Researcher: The surface in question is a patch of strands and neighbouring cysteine-bearing loops on a DUF951 domain-containing protein from the Terrabacteria group. An antibody Fv covers it.

Target: MYVEIHLGDIVRLRKPHPCGSYEWEVVRLGTDVGLVCQTCGRRVMLPRGVFNKRLKTIIKSAADTDNPADTADE

Starting Fv: VH: QVQLVQSGAEVKKTGSSVKVSCKASGYNFNRHAMHWVRQAPGQALEWMGHFLPKLSEAKYNDKFKGRVTLTVDRSMSTAYMELSSLRSEDTAMYYCKTAIGQGEYWGQGTMVTVSS VL: DIVMTQSPDSLAVSLGERATINCKSSQSLLVPYTSASFLTWYQQKPGQPPKLLIYWADTRQSGVPDRFSGSGSGTDFTLTISSLQAEDVAVYYCQNDSEPNSTFGQGTKVEIK

Predicted structure:
């Protein structure tokens, strides 16, 4: 299933990072997708095809700027 | 604002242990890993491990072979790093750090000096 | 272990001029099947903790001024400050940011001439 992705999107992937988190911020788009783990801050790069296969859902779109995750961390 | 405030400098003898605290404010402590990094004088930084408050788990750099223990006090939003069996080579500045979104935030550092 | 070697150990640059710092890794830092390298640059001012400048060799951290840029791939990397400002006086470190064994260069001290 195709889903349009934007810089700043918060996504859930099907495969967790070794820290146990599934949530990532999209910080680079191109032939590869750059991601920042929302729990441990690890930065990874995935080939676009690998990212597309692992994407489960968009949790927060960059177009939706209301109530970012960091506001809820207070 | 995100703030990480560490405990004061320590002078220790070889063979003892040290426990450094890192009090966090300005974010949800329980949603983000706390990392510990040290820097010996004139040397490169060295990652020691992290604590994942959400999972209540710590993961360590194997180079320390179980000499490092990372814990937290959730009610005080405080992370602790304990290093045991201290050696002179453990003389370093010890930092806590966290990542929130794309931001990276560091404590001010705690100097630990180990002498015989 | 991947050894990170910086050059020079120190340099002095006039205000407004270009500063160039090189970093070399003993093994390729290329992320398989991508154009990215696991190379990170930090700035550390006296008495302060390190500050992230650049990751993936060429990607500027949010809030880092445009005068900072990174380039290179594989084993050879460069940090460039296009127009040195007074606040840029610091030690700069490159980092192999590969899991699980991240390693750092020895640092390059940048001063105003």
């Amino acid at each position: 299933m195709y889903v349009e992705i934007h810089l700043g999107d918060i996504v859930r992937l099907r495969k967790p990072h070794p820290c146990g988190s599934y949530e990532w911020e999209v910080v680079r788009l191109g032939t590869d997708v750059g991601l920042v783990c929302q729990t441990c801050g690890r930065r990874v790069m995935l080939p676009r095809g690998v990212f597309n296969k692992r994407l489960k859902t968009i949790i927060k779109s960059a177009a939706d700027t209301d109530n970012p995750a960091d506001t809820a961390d207070e | 604002q995100v703030q990480l405030v560490q405990s004061g400098a320590e002078v220790k003898k070889t063979g003892s242990s040290v426990k450094v605290s890192c009090k966090a404010s300005g974010y949800n402590f329980n949603r983000h890993a706390m990392h510990w990094v040290r820097q010996a004088p004139g040397q490169a930084l060295e990652w020691m491990g992290h604590f994942l408050p959400k999972l209540s788990e710590a993961k360590y750099n194997d180079k320390f072979k179980g000499r490092v223990t990372l814990t937290v006090d959730r009610s005080m939003s405080t992370a602790y790093m304990e290093l045991s069996s201290l050696r002179s080579e453990d003389t370093a500045m010890y930092y806590c750090k966290t990542a929130i979104g794309q931001g990276e935030y560091w404590g001010q550092g705690t100097m630990v000096t180990v002498s015989s | 272990d991947i050894v990170m070697t910086q050059s020079p150990d120190s340099l002095a640059v006039s205000l407004g001029e270009r500063a160039t710092i090189n970093c070399k890794s003993s093994q390729s830092l290329l992320v398989p099947y991508t154009s990215a390298s696991f190379l990170t640059w930090y700035q550390q001012k006296p008495g302060q903790p390190p500050k992230l400048l650049i990751y993936w060799a060429d990607t500027r951290q949010s809030g880092v001024p445009d005068r900072f840029s990174g380039s290179g791939s594989g084993t050879d990397f460069t940090l460039t400050i296009s127009s040195l400002q007074a606040e840029d006086v610091a030690v700069y470190y490159c980092q192999n940011d590969s899991e699980p064994n991240s390693t750092f260069g020895q640092g390059t001290k940048v001063e105003i001439k």

Modeller: The structures and binding effects I describe are all computed predictions, not experimental findings. Numbering is sequential along each chain, and the parent is the best design so far.

Researcher: VH Ala33 makes a backbone hydrogen bond with target Thr39 and rests on Cys40, while VH Leu52 lies against target Cys19. Would you expect VH A33L + L52G to loosen the hold?

Modeller: No, the predicted hold is about the same, so the parent stays. Leu33 keeps both contacts, and Gly52 has no steady partner. VH Arg31 and His35 also lose links to the target, apparently at little net cost.

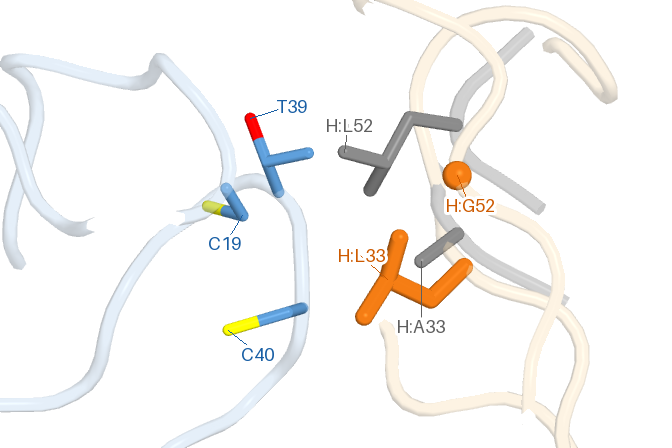
VH A33L + L52G near target Cys19, Thr39 and Cys40, with old side chains gray, new ones orange and target residues blue. These views use one predicted model apiece and draw its polar contacts as dashes; a bond that most other predictions lack is treated as absent in the text.

Researcher: VH Phe29 has no steady target contact, and VL Tyr33 only grazes target Asp32 and Pro47. Is VH F29K + VL Y33M worth synthesizing for tighter binding?

Modeller: Probably not; predicted binding looks unchanged. Lys29 finds no partner and Met33 grazes the same residues, so both seem peripheral.

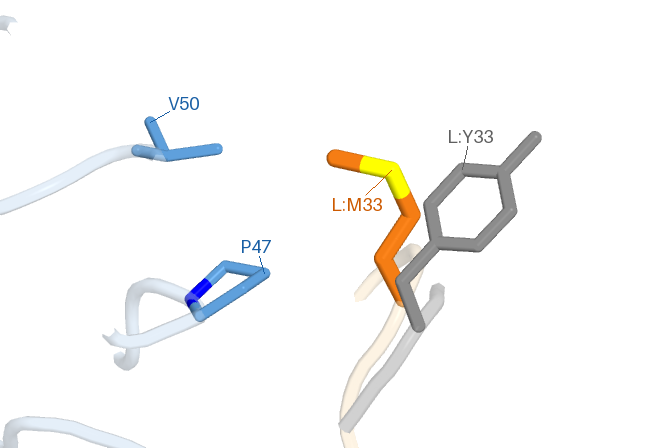
VL Y33M beside target Pro47 and Val50.

Researcher: VL Val31 brushes target Met45, and VL Phe38 brushes target Arg42 and Arg43. What happens with VL V31I + F38Y?

Modeller: Predicted binding increases, and this mutant becomes the parent. Ile31 now packs against Met45, and Tyr38 against Arg42. Each is slightly larger and plausibly closes a gap, though their contributions can't be separated.

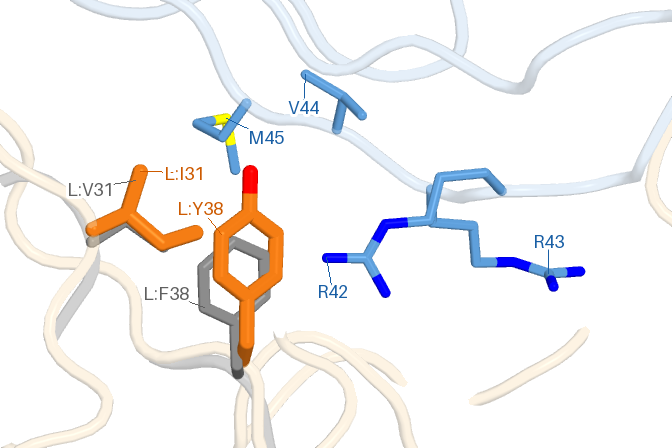
VL V31I + F38Y with target Arg42, Arg43, Val44 and Met45.

Researcher: VH Arg31 forms a salt bridge with target Glu23, and VH Leu55 lightly touches target Cys19 and Gly20. Would VH R31F + L55F weaken the grip?

Modeller: Yes, it weakens in the model, and the parent stays. Phe55 settles onto Cys19 and Gly20, but Phe31 gives up the bridge and only skims target Gln38 and Thr39. VL Gln61 and Glu99 lose hydrogen bonds too. The rings may shift the fit, and either could be responsible.

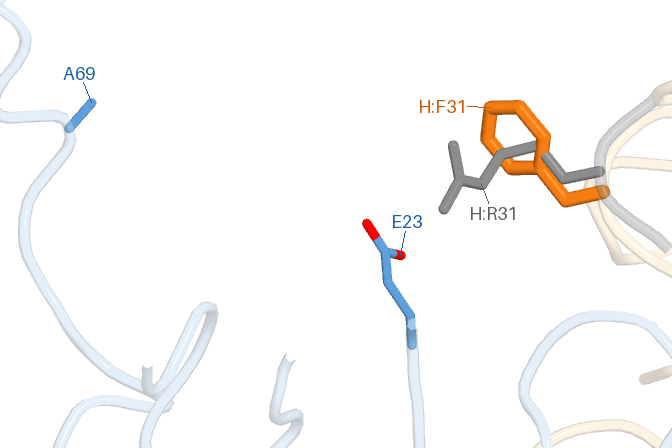
VH R31F with target Glu23 and Ala69.

Researcher: VH Gly26 has no steady contact, VH Ala33 holds target Thr39 and Cys40, and VL Tyr38 leans on target Arg42. VL Trp56 covers target Val27, Arg28, Gly34, Arg43, Val44 and Met45, and hydrogen-bonds to the Arg43 backbone. Is VH G26A + A33P with VL Y38F + W56M worth making?

Modeller: No, it is predicted to bind far worse, with no reliable binding arrangement to inspect. Proline lacks a backbone NH to donate, and methionine can't reproduce tryptophan's broad face or ring NH. Both are suspects, but no mutation is isolated.

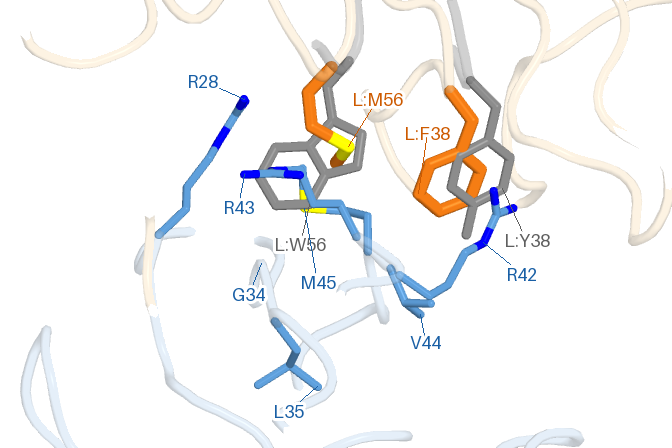
VL Y38F + W56M laid onto the parent's pose, with target Arg28, Gly34, Leu35 and Arg42 through Met45.

Researcher: Besides VH Ala33 on target Thr39 and Cys40, there is VH Ala99, just reaching those two and Gly41. What does VH A33G + A99T do?

Modeller: Predicted binding stays put, as does the parent. Gly33 keeps the backbone bond but leaves Cys40, and Thr99 packs on Gly41. VH Leu52 and Leu55 gain packing and VH Lys54 pairs with target Glu23, while VH Gln102 and VL Gln61 lose hydrogen bonds. The changes seem to cancel.

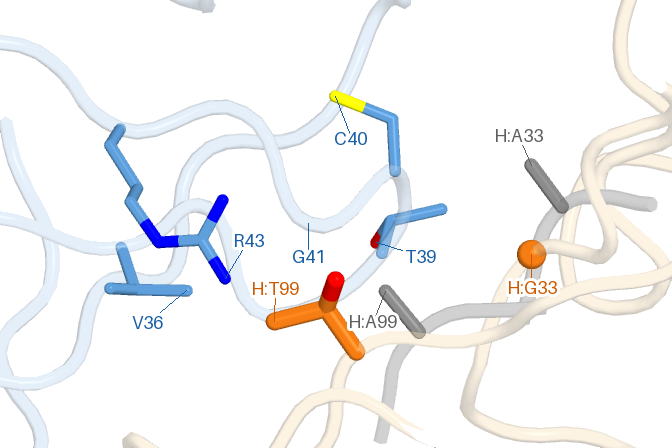
VH A33G + A99T with target Val36, Thr39, Cys40, Gly41 and Arg43.

Researcher: VL Glu99 hydrogen-bonds to target His17 and lies along Arg42, forming a salt bridge. Would you expect VL E99Y to loosen the hold?

Modeller: Yes, the modelled hold loosens, so it isn't kept. Tyr99 lies against target Pro18 and Arg42 without either polar link, and VH Gln102 and VL Gln61 lose hydrogen bonds. In this parent, the new packing apparently doesn't repay those losses.

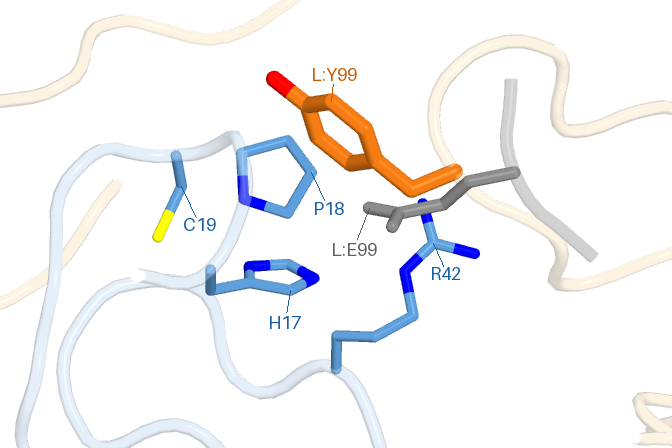
VL E99Y with target His17, Pro18, Cys19 and Arg42.

Researcher: VL Tyr38 rests on target Arg42, and the framework residue VL Tyr55 on target Arg43. Is VL Y38R + Y55D worth synthesizing?

Modeller: No, the prediction is weaker binding. Asp55 gains a salt bridge with Arg43, but Arg38 puts a positive charge beside Arg42. Repulsion and the loss of both rings probably outweigh the new bridge.

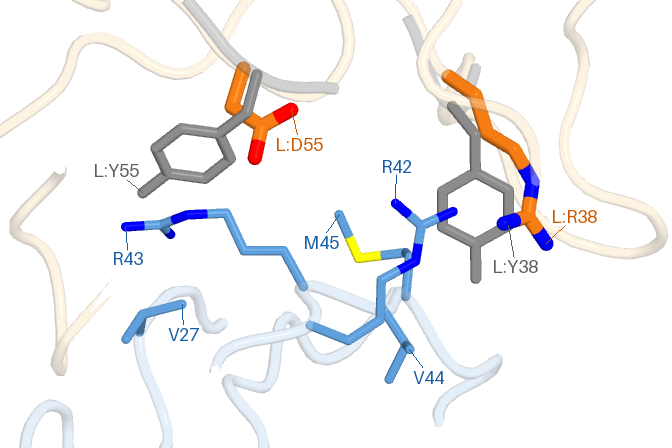
VL Y38R + Y55D with target Val27 and Arg42 through Met45.

Researcher: In the current parent, VL Asp58 makes only glancing contact with target Arg28. What happens with VL D58S?

Modeller: Computed binding holds about level, so the parent stays. Ser58 has no steady contact, suggesting that the acid contributes little in this pose.

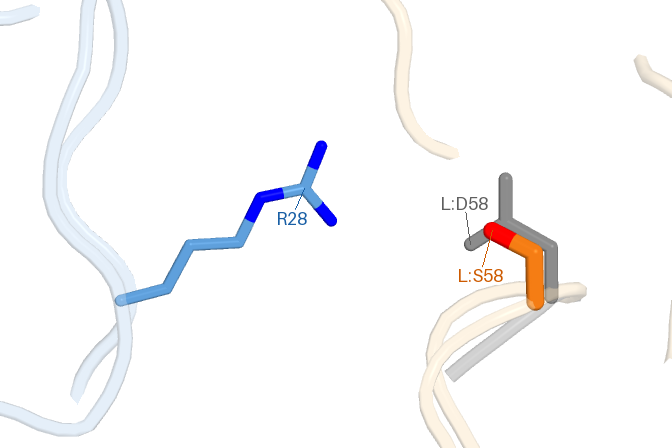
VL D58S near target Arg28.

Researcher: VL Tyr55 lies on target Arg43, and VL Trp56 spans the strands from target Val27 to Met45. Would VL Y55Q + W56D weaken the grip?

Modeller: Yes, the predicted loss is large, and no trustworthy pose emerges. Smaller polar residues probably can't cover this surface, even with an acid near the arginines. Both mutants replacing Trp56 fare very poorly, though neither changes it alone.

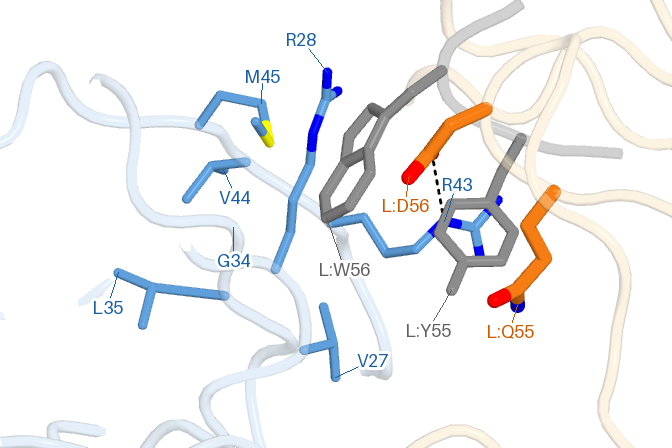
VL Y55Q + W56D with target Val27, Arg28, Gly34, Leu35, Arg43, Val44 and Met45.

Researcher: VH Ala33 still has its backbone bond to target Thr39 and its contact with Cys40. Is VH A33V worth making?

Modeller: Probably not; the model shows little change in binding. Val33 keeps both and adds packing on Thr39. Alanine, glycine, leucine and valine all preserve the backbone bond, which seems to matter more than size.

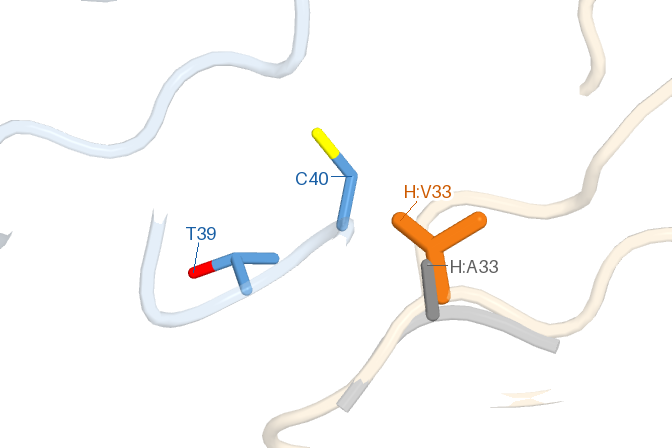
VH A33V against target Thr39 and Cys40.

Researcher: VL Tyr33 skims target Asp32 and Pro47. What does VL Y33L do?

Modeller: Predicted binding stays about the same, and the mutation isn't kept. Leu33 packs against Pro47, but that contact at the rim appears to add little.

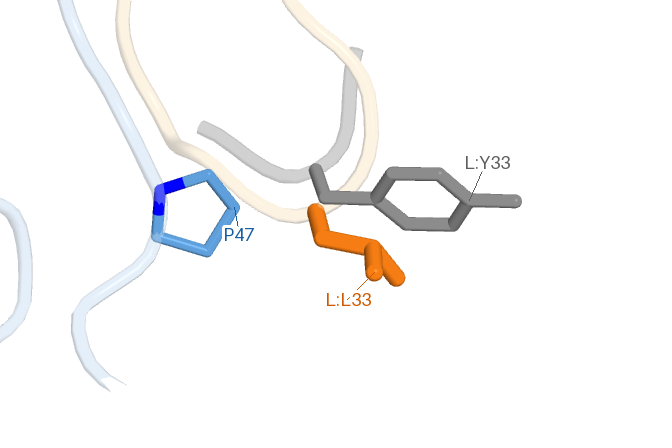
VL Y33L beside target Pro47.

Researcher: VH Leu52 sits against target Cys19. Would you expect VH L52T to loosen the hold?

Modeller: No, the computed hold is essentially unchanged, so the parent stays. Thr52 only brushes target Cys19 and Thr39. As the glycine mutant suggests, this packing seems dispensable.

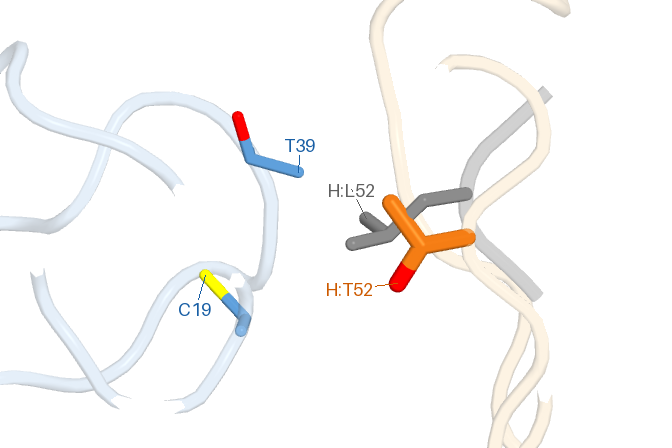
VH L52T near target Cys19 and Thr39.

Researcher: VH Ala33 and Ala99 face target Thr39 and Cys40, VL Tyr33 grazes target Asp32 and Pro47, and VL Glu99 links to target His17 and Arg42. Is VH A33G + A99T with VL Y33G + E99Y worth synthesizing?

Modeller: Yes, it is predicted to bind better and becomes the parent. VH Gly33 keeps its backbone bond, VH Thr99 meets target Gly41, and VL Gly33 stays marginal. VL Tyr99 now covers target His17, Pro18, Cys19 and Arg42. The gains at VH Leu52, Lys54 and Leu55 return, while some hydrogen bonds to target Arg42 and Arg43 go.

The VH pair alone is neutral and VL E99Y alone unfavorable, so the combination may seat the ring better. VL Y33G is never tried alone, which leaves the credit open.

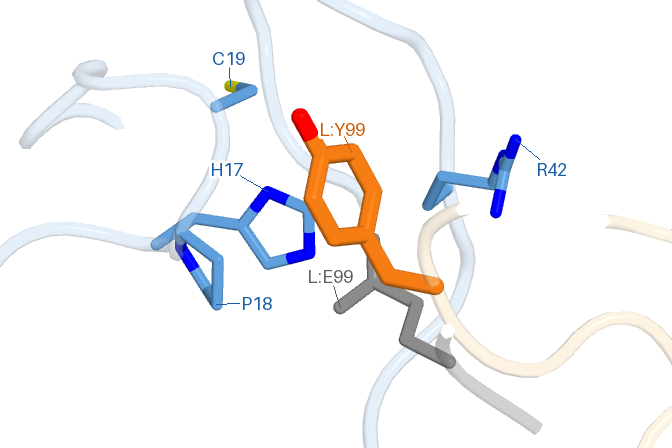
VL E99Y in this mutant, with target His17, Pro18, Cys19 and Arg42.

Researcher: VL Thr34 nestles against target Asp32, Met45 and Pro47. What happens with VL T34F?

Modeller: Predicted binding decreases, so threonine stays. Phe34 keeps those contacts and adds target Leu46, but VL Asp58 loses the salt bridge to target Arg28 that it has in this parent. The ring may nudge the neighbouring loop, though the contacts don't settle the cause.

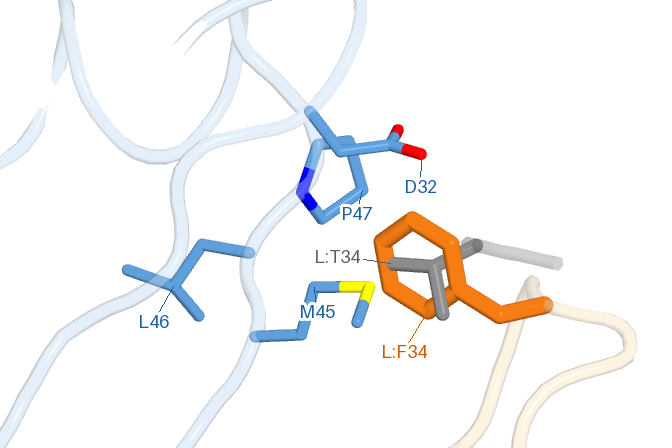
VL T34F with target Asp32, Met45, Leu46 and Pro47.

Researcher: VH Arg31 now just leans on target Asp73. Would VH R31I weaken the grip?

Modeller: No, the predicted grip tightens, and the mutation is carried forward. Ile31 only brushes target Gln38 and Thr39, so the contacts don't explain the gain. Unlike in the phenylalanine mutant, there is no salt bridge here to lose.

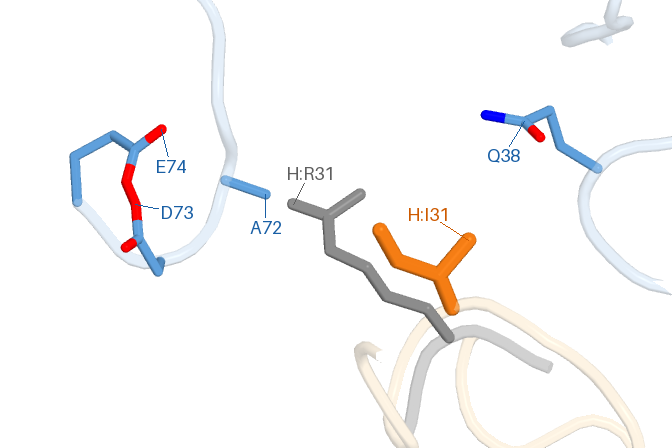
VH R31I with target Gln38, Ala72, Asp73 and Glu74.

Researcher: Which design comes out best overall?

Modeller: That last one, carrying VH R31I + A33G + A99T and VL V31I + Y33G + F38Y + E99Y. It is predicted to bind far better than the start, with a confidently modelled interface.

Final Fv: VH: QVQLVQSGAEVKKTGSSVKVSCKASGYNFNIHGMHWVRQAPGQALEWMGHFLPKLSEAKYNDKFKGRVTLTVDRSMSTAYMELSSLRSEDTAMYYCKTTIGQGEYWGQGTMVTVSS VL: DIVMTQSPDSLAVSLGERATINCKSSQSLLIPGTSASYLTWYQQKPGQPPKLLIYWADTRQSGVPDRFSGSGSGTDFTLTISSLQAEDVAVYYCQNDSYPNSTFGQGTKVEIK

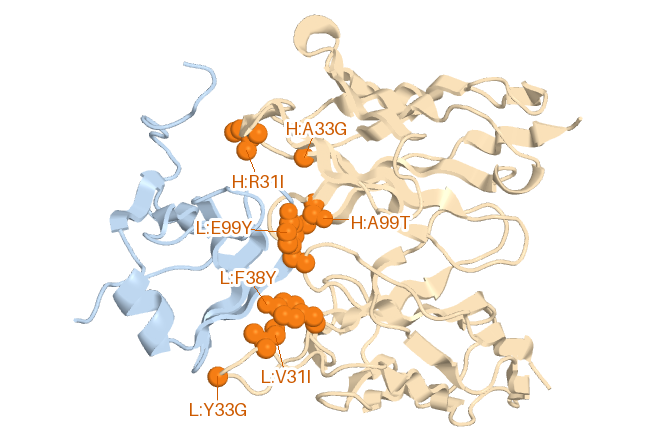
The whole final complex, with the target pale blue, the Fv pale orange and side chains that differ from the start as orange spheres.

Researcher: So what does this target want from a binder?

Modeller: The predictions favor aromatic cover over its strands: VL Trp56 across the patch around target Val27 and Met45, VL Tyr55 on target Arg43, and tyrosine at VL 38. Beside target Met45, they favor modest side chains, VL Ile31 and Thr34.

At the target's cysteine loops, they favor keeping the backbone bond from VH 33 to Thr39. Tyrosine at VL 99 suits the stretch from target His17 to Cys19, but only with its companion mutations. Charges complete the final interface, with VH Lys54, VH Glu104 and VL Asp97 pairing with target Glu23, Arg43 and Arg42 respectively.

VH 52 and VL 33 look tolerant, and VH 31 favors isoleucine over arginine in the final setting. The predictions argue against a bulky ring at VL 34 and against swapping the central aromatics for polar residues. With less certainty, they also disfavor a positive charge beside target Arg42 and proline at VH 33.